The target is cytochrome c oxidase assembly factor 6 from Dothideomycetes.

Target sequence: MGWLPAWGSTSEPERPSSTSDTANSDDYRPPGRQTRARCWDSRDVFNECLNRNNILDAIKDKDAADKACRKESDLFEKNCASSWVTYFKQRRVAEYEKEQMLKKQEAQTLASR

Starting nanobody binder, numbered sequentially along the chain: QVQLVESGGGSVQAGGSLRLSCAASGNTSSIYSMGWFRQAPGKEREGVAALIRTIDLPYYADSVKGRFTVSLDNAKNTVYLQMNSLKPEDTALYYCAANVKRSVLGLLRVDLYDYWGQGTQVTVSA

In silico complex, binder last:
């Protein structure tokens, strides 16, 4: 018999499927297509619940977010790796703050003209 | 195009059970969420239960929580509504609906849904 893998499939750590060749780090690679859809859909449902409850920062306001959006938060944490959950919560705040800064710059530019 | 065909309606006494089925055909890969709606005579159509195909988060109207269970068989493109502990106020024409928008804004809202079945009658006698 030719060369067979002597070690089966257990010698490598579990990690999300890669979607990019630039990802050589451990857990920052996005999950596979179907798993990514579940994670992203759960994120969107959670973010919509935050919107309805006027919560921007789910990390700072974790108790309020968990009280108002418990089912959505549980599902988001179930369907996404914990590092992705933290990343998406931080990204939501960063994107909002970026939008506010750009609106302020645009308003200041129009006022100076 | 998506076609939806409901079945399983009928008459039952209060406290009884019925199971509705809705088979989807056509461009079923475009379906993002599916739901059950109902309309009693003289009333507006209202959402009963819904779910997104990719995640296991069923959504229910308060009036049916704990009595109704929505489920989906993706292999058969069929959504089900198990109705237990039926009450006379559950009497209505029940519709299956499919949402092809990628919006999660109000999964029990009628205006979210693009495709509708013809409905199946459920009658609950006292």
């Amino acid at each position: 018999m030719g060369w067979l893998p002597a070690w089966g499939s257990t010698s490598e750590p579990e990690r999300p499927s890669s979607t990019s060749d630039t990802a050589n780090s451990d857990d920052y690679r996005p999950p596979g297509r179907q798993t990514r859809a579940r994670c992203w859909d759960s994120r969107d449902v959670f973010n919509e619940c935050l919107n309805r409850n006027n919560i921007l920062d789910a990390i700072k306001d974790k108790d309020a977010a968990d009280k108002a959006c418990r089912k959505e938060s549980d599902l988001f944490e179930k369907n996404c790796a914990s590092s992705w959950v933290t990343y998406f919560k931080q990204r939501r705040v960063a994107e909002y703050e970026k939008e506010q800064m750009l609106k302020k710059q645009e308003a200041q530019t129009l006022a100076s003209r | 195009q998506v076609q939806l065909v409901e079945s399983g309606g009928g008459s039952v006494q209060a406290g009884g059970s019925l199971r509705l089925s809705c088979a989807a055909s056509g461009n079923t890969s475009s379906i993002y969420s599916m739901g059950w709606f109902r309309q009693a005579p003289g009333k507006e159509r209202e959402g009963v239960a819904a779910l997104i195909r990719t995640i296991d988060l069923p959504y229910y109207a308060d009036s049916v929580k704990g009595r109704f269970t929505v489920s989906l068989d993706n292999a058969k493109n069929t959504v089900y509504l198990q109705m237990n502990s039926l009450k006379p106020e559950d009497t209505a024409l029940y519709y299956c609906a499919a949402n092809v928008k990628r919006s999660v804004l109000g999964l029990l809202r009628v205006d979210l849904y693009d495709y509708w079945g013809q409905g199946t009658q459920v009658t609950v006698s006292a």

All structures and effects described here are computed predictions, and none rests on a binding measurement.

The first candidate, Ile52→Ser + Thr54→Lys in the binder's CDR2, is predicted to bind more weakly than the starting design. Thr54 originally hydrogen-bonds to target Asp41, and Ile52 grazes target Asp41 and Val45. The candidate has no reliable pose. Lysine could complement the aspartate's charge but may be too long here, although either substitution could be responsible.

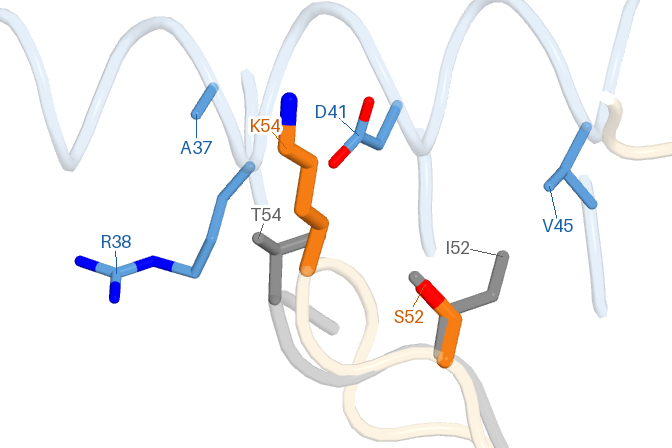
Ile52→Ser + Thr54→Lys overlaid on the earlier pose near target Ala37, Arg38, Asp41 and Val45, with old side chains gray, new ones orange and target residues blue. Only one of the repeated predictions is pictured each time, with dashes for its possible hydrogen bonds; only those that persist from model to model count as bonds in the text.

Val100→Thr, in CDR3, leaves predicted binding essentially unchanged. Neither side chain makes steady contact with the target, and the starting design is retained.

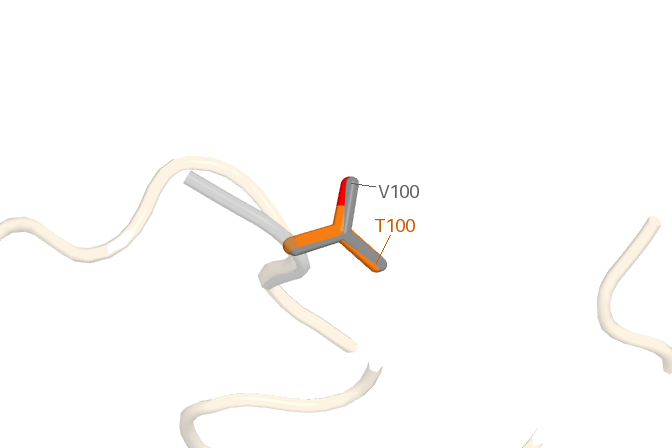
Val100→Thr in the candidate's pose, with no target residue close enough to draw.

Ile55→Asp + Leu57→Tyr is expected to hurt. In CDR2, Ile55 packs against target Arg38, Asp41, Val45 and Leu75, while Leu57 lies against target Lys71, Glu72 and Leu75. The candidate cannot be placed with confidence. A carboxylate beside target Asp41 may be repelled, and tyrosine may fit poorly in the leucine's place.

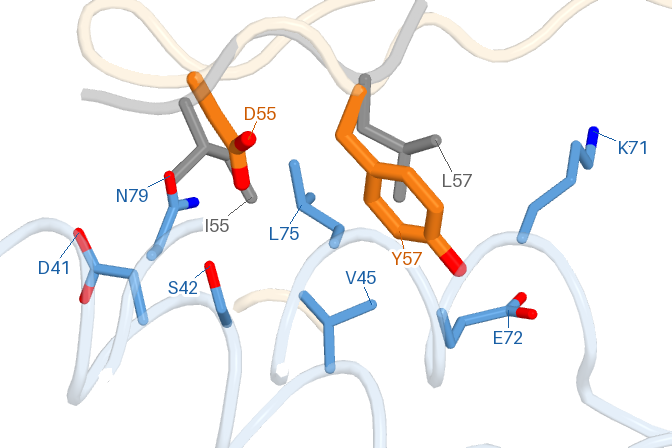
Ile55→Asp + Leu57→Tyr overlaid on the earlier pose near target Asp41, Val45, Lys71, Glu72 and Leu75.

Ile55→Thr alone gives a predicted loss. The isoleucine's packing from target Arg38 to Leu75 gives way to an uncertain pose. Threonine keeps the branched shape but is shorter and more polar, which suggests that this site needs a substantial hydrophobic side chain.

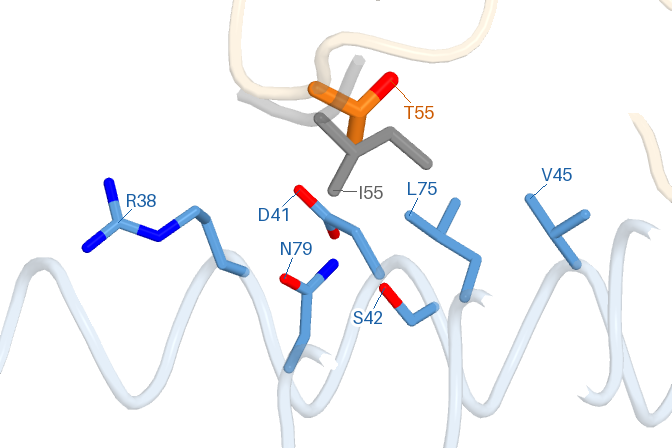
Ile55→Thr overlaid on the earlier pose near target Arg38, Asp41, Val45 and Leu75.

With Ile52→Thr + Thr54→Gly, the binder is predicted to bind more weakly. Glycine lacks the hydroxyl that Thr54 offers to target Asp41, and threonine brings less nonpolar surface toward target Val45 than Ile52 does. No dependable pose emerges, and the two effects cannot be separated.

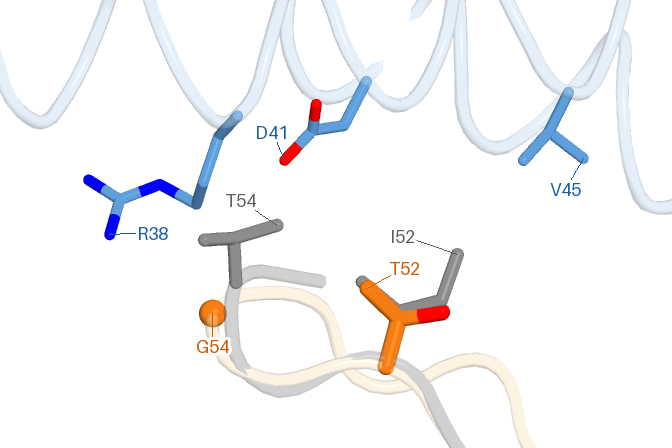
Ile52→Thr + Thr54→Gly overlaid on the earlier pose near target Arg38, Asp41 and Val45.

Asp56→Gly is predicted to be neutral. This CDR2 aspartate only brushes target Leu75, and glycine makes no steady contact. Binder Ile52, Thr54 and Ile55 gain packing on target Val45, Asp41 and Ser42, respectively, while Ile55 loses target Leu75. These shifts may offset one another, and the starting design stays.

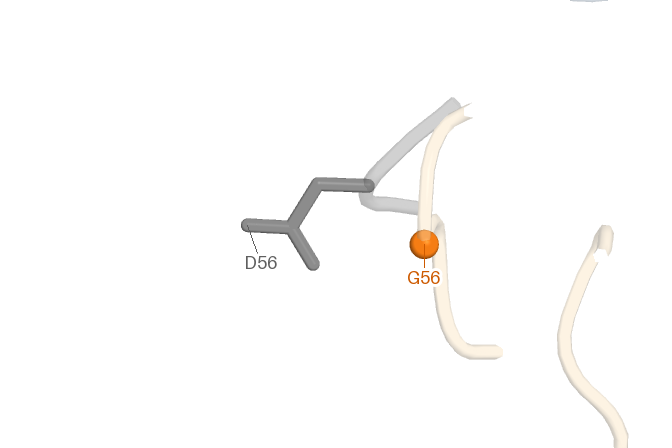
Asp56→Gly in the candidate's pose, with no target residue within drawing range.

Leu105→Ala, in CDR3, is expected to help. Leucine packs against target Glu48, whereas alanine scarcely reaches it. A bulky hydrophobic group may be a poor neighbor for this carboxylate, though the contacts alone do not explain the gain. This candidate becomes the best design so far.

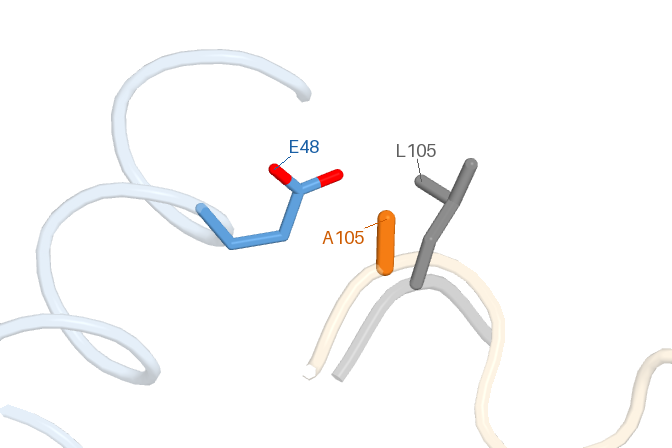
Leu105→Ala beside target Glu48.

Leu57→Thr + Ala105→Ile brings a large predicted loss. Threonine shortens the side chain that rests on target Lys71, Glu72 and Leu75, and isoleucine returns bulk to the position beside target Glu48. Either could account for the lack of a credible pose.

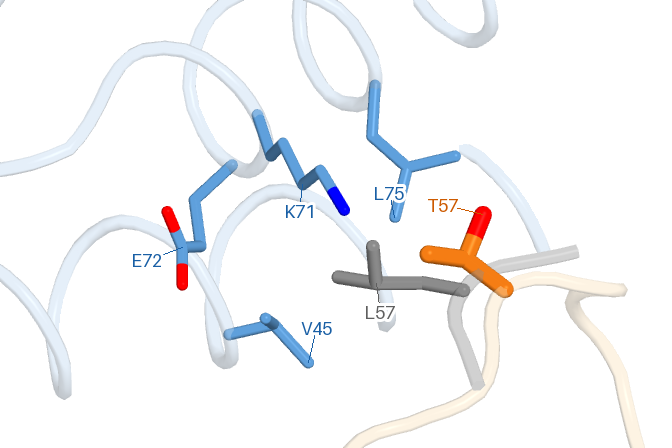
Leu57→Thr near target Val45, Lys71, Glu72 and Leu75.

Asp56→Gly, now in the Ala105 background, is expected to hurt. The faint contact with target Leu75 again disappears. Binder Leu57 gains target Val45, but binder Val104 loses it, and binder Tyr32 loses its hydrogen bond to target Asp41. The same substitution was neutral earlier, so its effect seems to depend on how the surrounding loops settle.

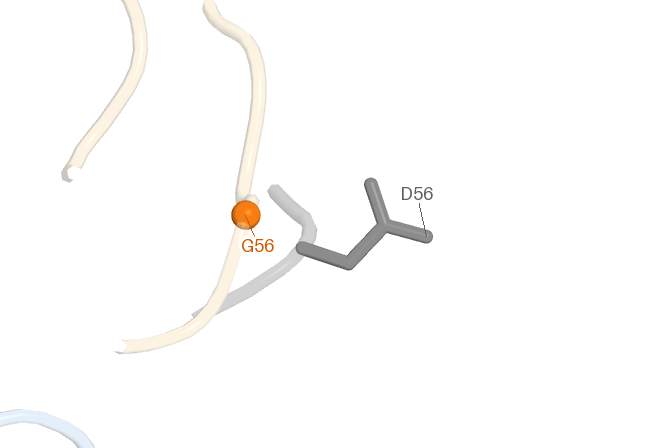
Asp56→Gly in the candidate's pose, with no target residue near enough to show.

Ile52→Pro + Ile55→Val is predicted to bind much more weakly. Ile52 lies lightly against target Asp41 and Val45, and Ile55 reaches from target Arg38 to Leu75, but the candidate has no well-defined pose. Proline may distort CDR2, while valine trims one of its main packing groups.

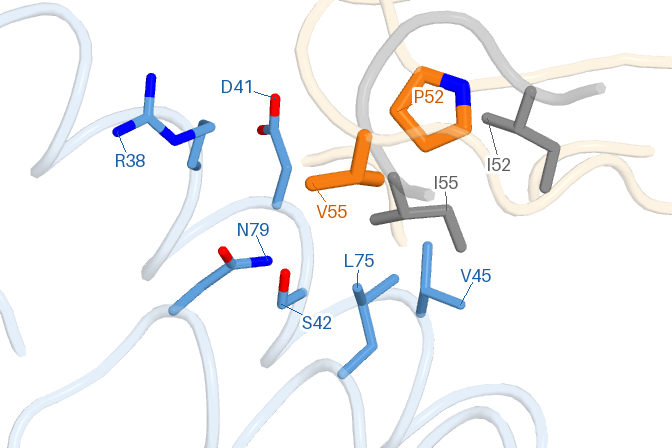
Ile52→Pro + Ile55→Val near target Arg38, Asp41, Val45 and Leu75.

Tyr59→Met makes no appreciable predicted difference and is not kept. The CDR2 tyrosine just skims target Val45 and methionine has no lasting contact, so this position appears peripheral.

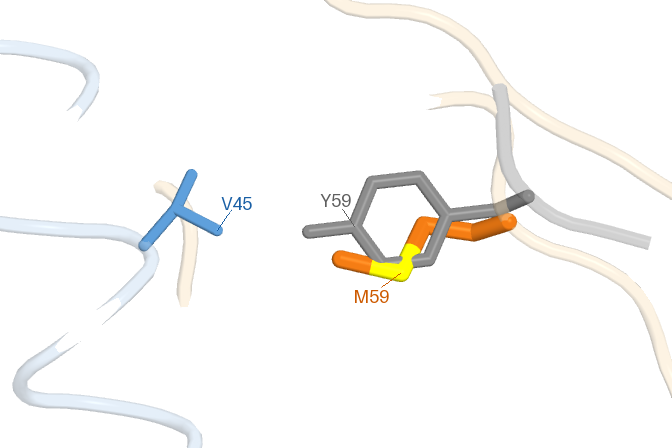
Tyr59→Met near target Val45.

For Ile55→Val + Asp56→Glu, the result is a predicted loss. Valine packs on target Asp41 and Ser42, without the isoleucine's contacts to target Arg38, Val45 and Leu75. Glu56 loses the aspartate's marginal contact with target Leu75, and the hydrogen bond from binder Tyr32 to target Asp41 also goes. Shorter reach at position 55 is a plausible cause, but it is not tested alone.

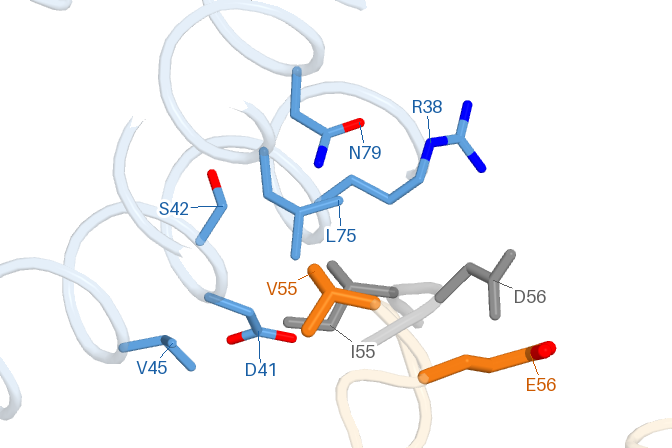
Ile55→Val + Asp56→Glu near target Arg38, Asp41, Ser42, Val45 and Leu75.

Thr54→Tyr + Val104→His is expected to hurt severely. Thr54 hydrogen-bonds to target Asp41, and Val104, in CDR3, sits against target Asp44, Val45 and Glu48. The candidate yields no trustworthy pose. Both substitutions put rings in place of small side chains and may crowd the target helix.

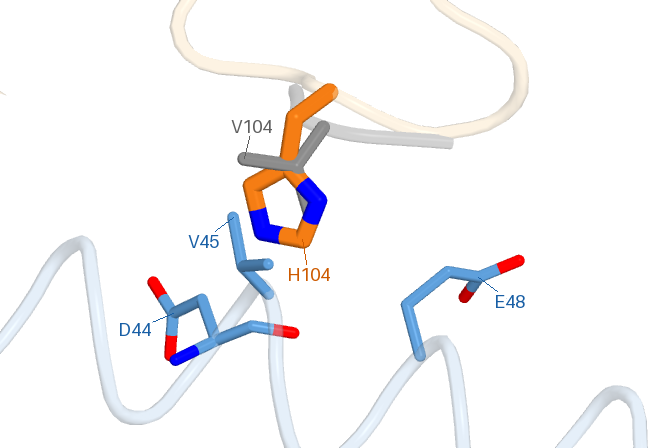
Val104→His overlaid on the earlier pose near target Asp44, Val45 and Glu48.

Val104→Ile is predicted to bind more weakly. Isoleucine touches the same target residues as valine, namely Asp44, Val45 and Glu48, so the contacts do not account for the loss. The site may simply have little room for an extra carbon.

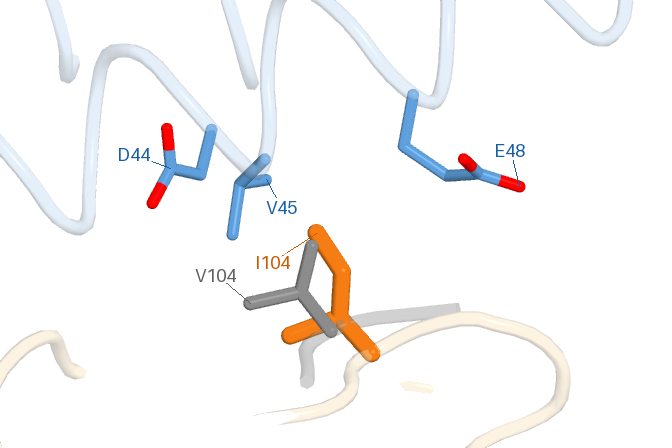
Val104→Ile against target Asp44, Val45 and Glu48.

Tyr32→Phe, in CDR1, gives a predicted gain. Tyrosine both packs on and hydrogen-bonds to target Asp41, whereas phenylalanine touches it only lightly. Meanwhile, binder Ile55 gains packing on target Ser42, Leu57 on target Val45, and Ala105 on target Glu48. The hydrogen bond is apparently dispensable, and removing the hydroxyl may let the other loops seat better. Phe32 joins Ala105 in the best design so far.

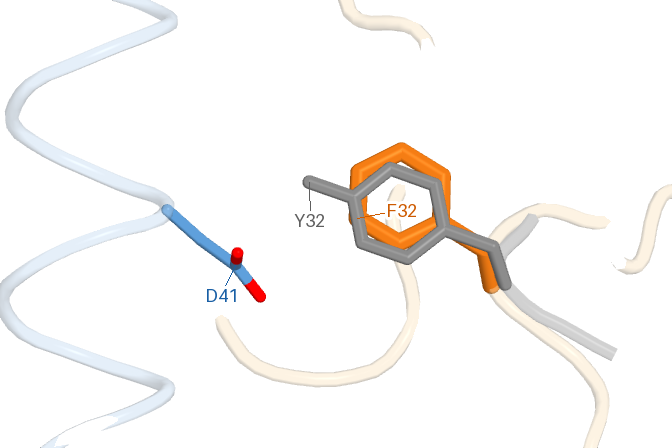
Tyr32→Phe beside target Asp41.

A large predicted loss follows from Ile55→His + Pro58→Tyr. Ile55 at this stage packs on target Arg38, Asp41 and Ser42, and Pro58 grazes target Lys71. The candidate's placement is uncertain. A polar ring may suit the isoleucine's site poorly, and removing proline may loosen CDR2.

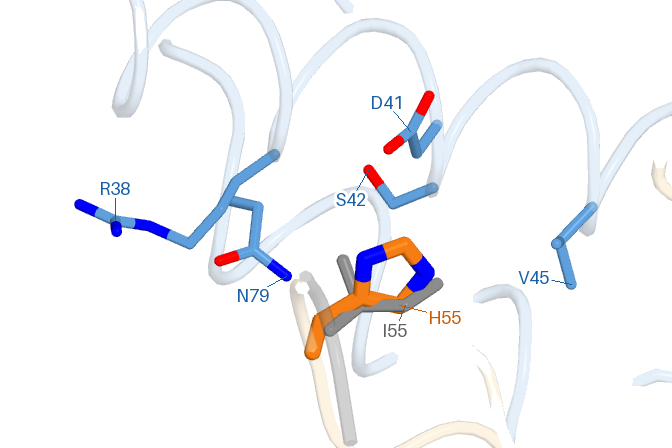
Ile55→His overlaid on the earlier pose near target Arg38, Asp41, Ser42 and Val45.

Thr54→Ser + Ala105→Ser is predicted to bind more tightly. Ser54 keeps the hydrogen bond to target Asp41, and Ser105 packs on target Glu48 as alanine does. Small hydroxyl-bearing side chains plausibly suit these acidic neighbors, but the contacts are unchanged and neither substitution can be credited alone. Both are carried forward.

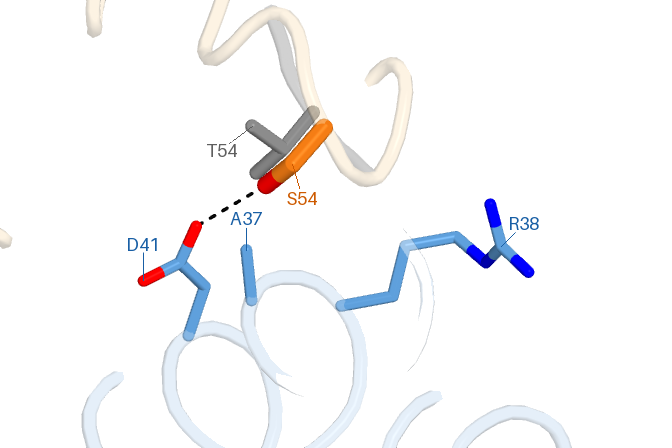
Thr54→Ser near target Ala37, Arg38 and Asp41.

Met34→Phe + Asn99→Thr, in CDR1 and CDR3 respectively, is expected to help. Neither position contacts the target steadily before or after. However, binder Ile52 gains packing on target Asp41, and binder Ser54 on target Ala37. The pair may act indirectly by adjusting the support beneath the loops, and both substitutions are kept.

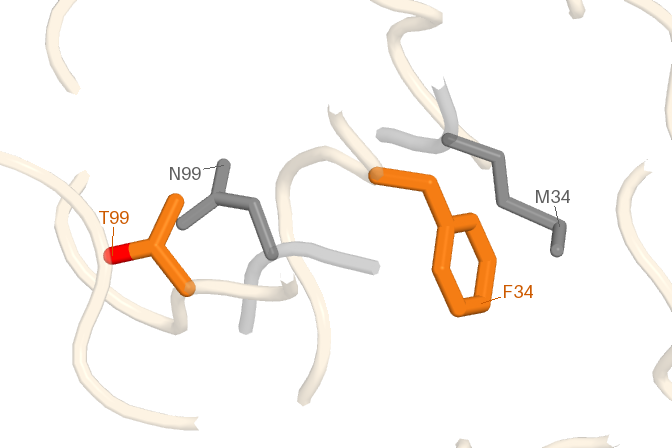
Met34→Phe + Asn99→Thr, with no target residue close enough to draw.

This candidate is the best design overall. It carries Tyr32→Phe + Met34→Phe + Thr54→Ser + Asn99→Thr + Leu105→Ser, has a confidently modelled interface, and is predicted to bind much more tightly than the starting design.

Final binder sequence: QVQLVESGGGSVQAGGSLRLSCAASGNTSSIFSFGWFRQAPGKEREGVAALIRSIDLPYYADSVKGRFTVSLDNAKNTVYLQMNSLKPEDTALYYCAATVKRSVSGLLRVDLYDYWGQGTQVTVSA

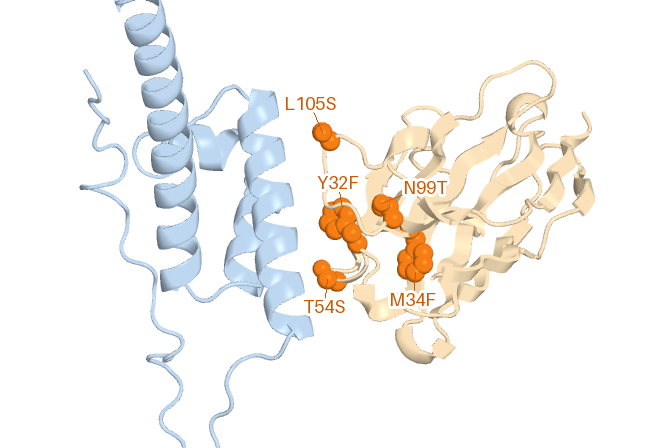
The whole final complex, with the target pale blue, the binder pale orange and side chains that differ from the start shown as orange spheres.

The predictions favor a binder that fits closely along the target helix from Ala37 to Glu48, centered on Asp41. In CDR2, they favor a small hydroxyl-bearing residue at position 54, where serine hydrogen-bonds to target Asp41 and packs on target Ala37 and Arg38. Aliphatic side chains complete this patch, with Ile55 on target Arg38, Asp41 and Ser42, Leu57 on target Val45 and Leu75, and Ile52 on target Asp41. In CDR1, phenylalanine is preferred to tyrosine at position 32, also against target Asp41.

In CDR3, the predictions favor valine at position 104, against target Asp44, Val45 and Glu48, and a small residue at position 105. Binder Arg102 forms salt bridges with target Asp41 and Asp44, packs on target Trp40 and hydrogen-bonds to its backbone. Its positive charge suits this acidic patch, although it lies near the like charge of target Arg43 and is never varied.

The predictions disfavor shorter or polar residues at binder position 55 and added bulk at 104 or 105. Replacing Ile52 or Leu57, or putting a large residue or glycine at 54, also looks risky, although that evidence comes only from paired substitutions.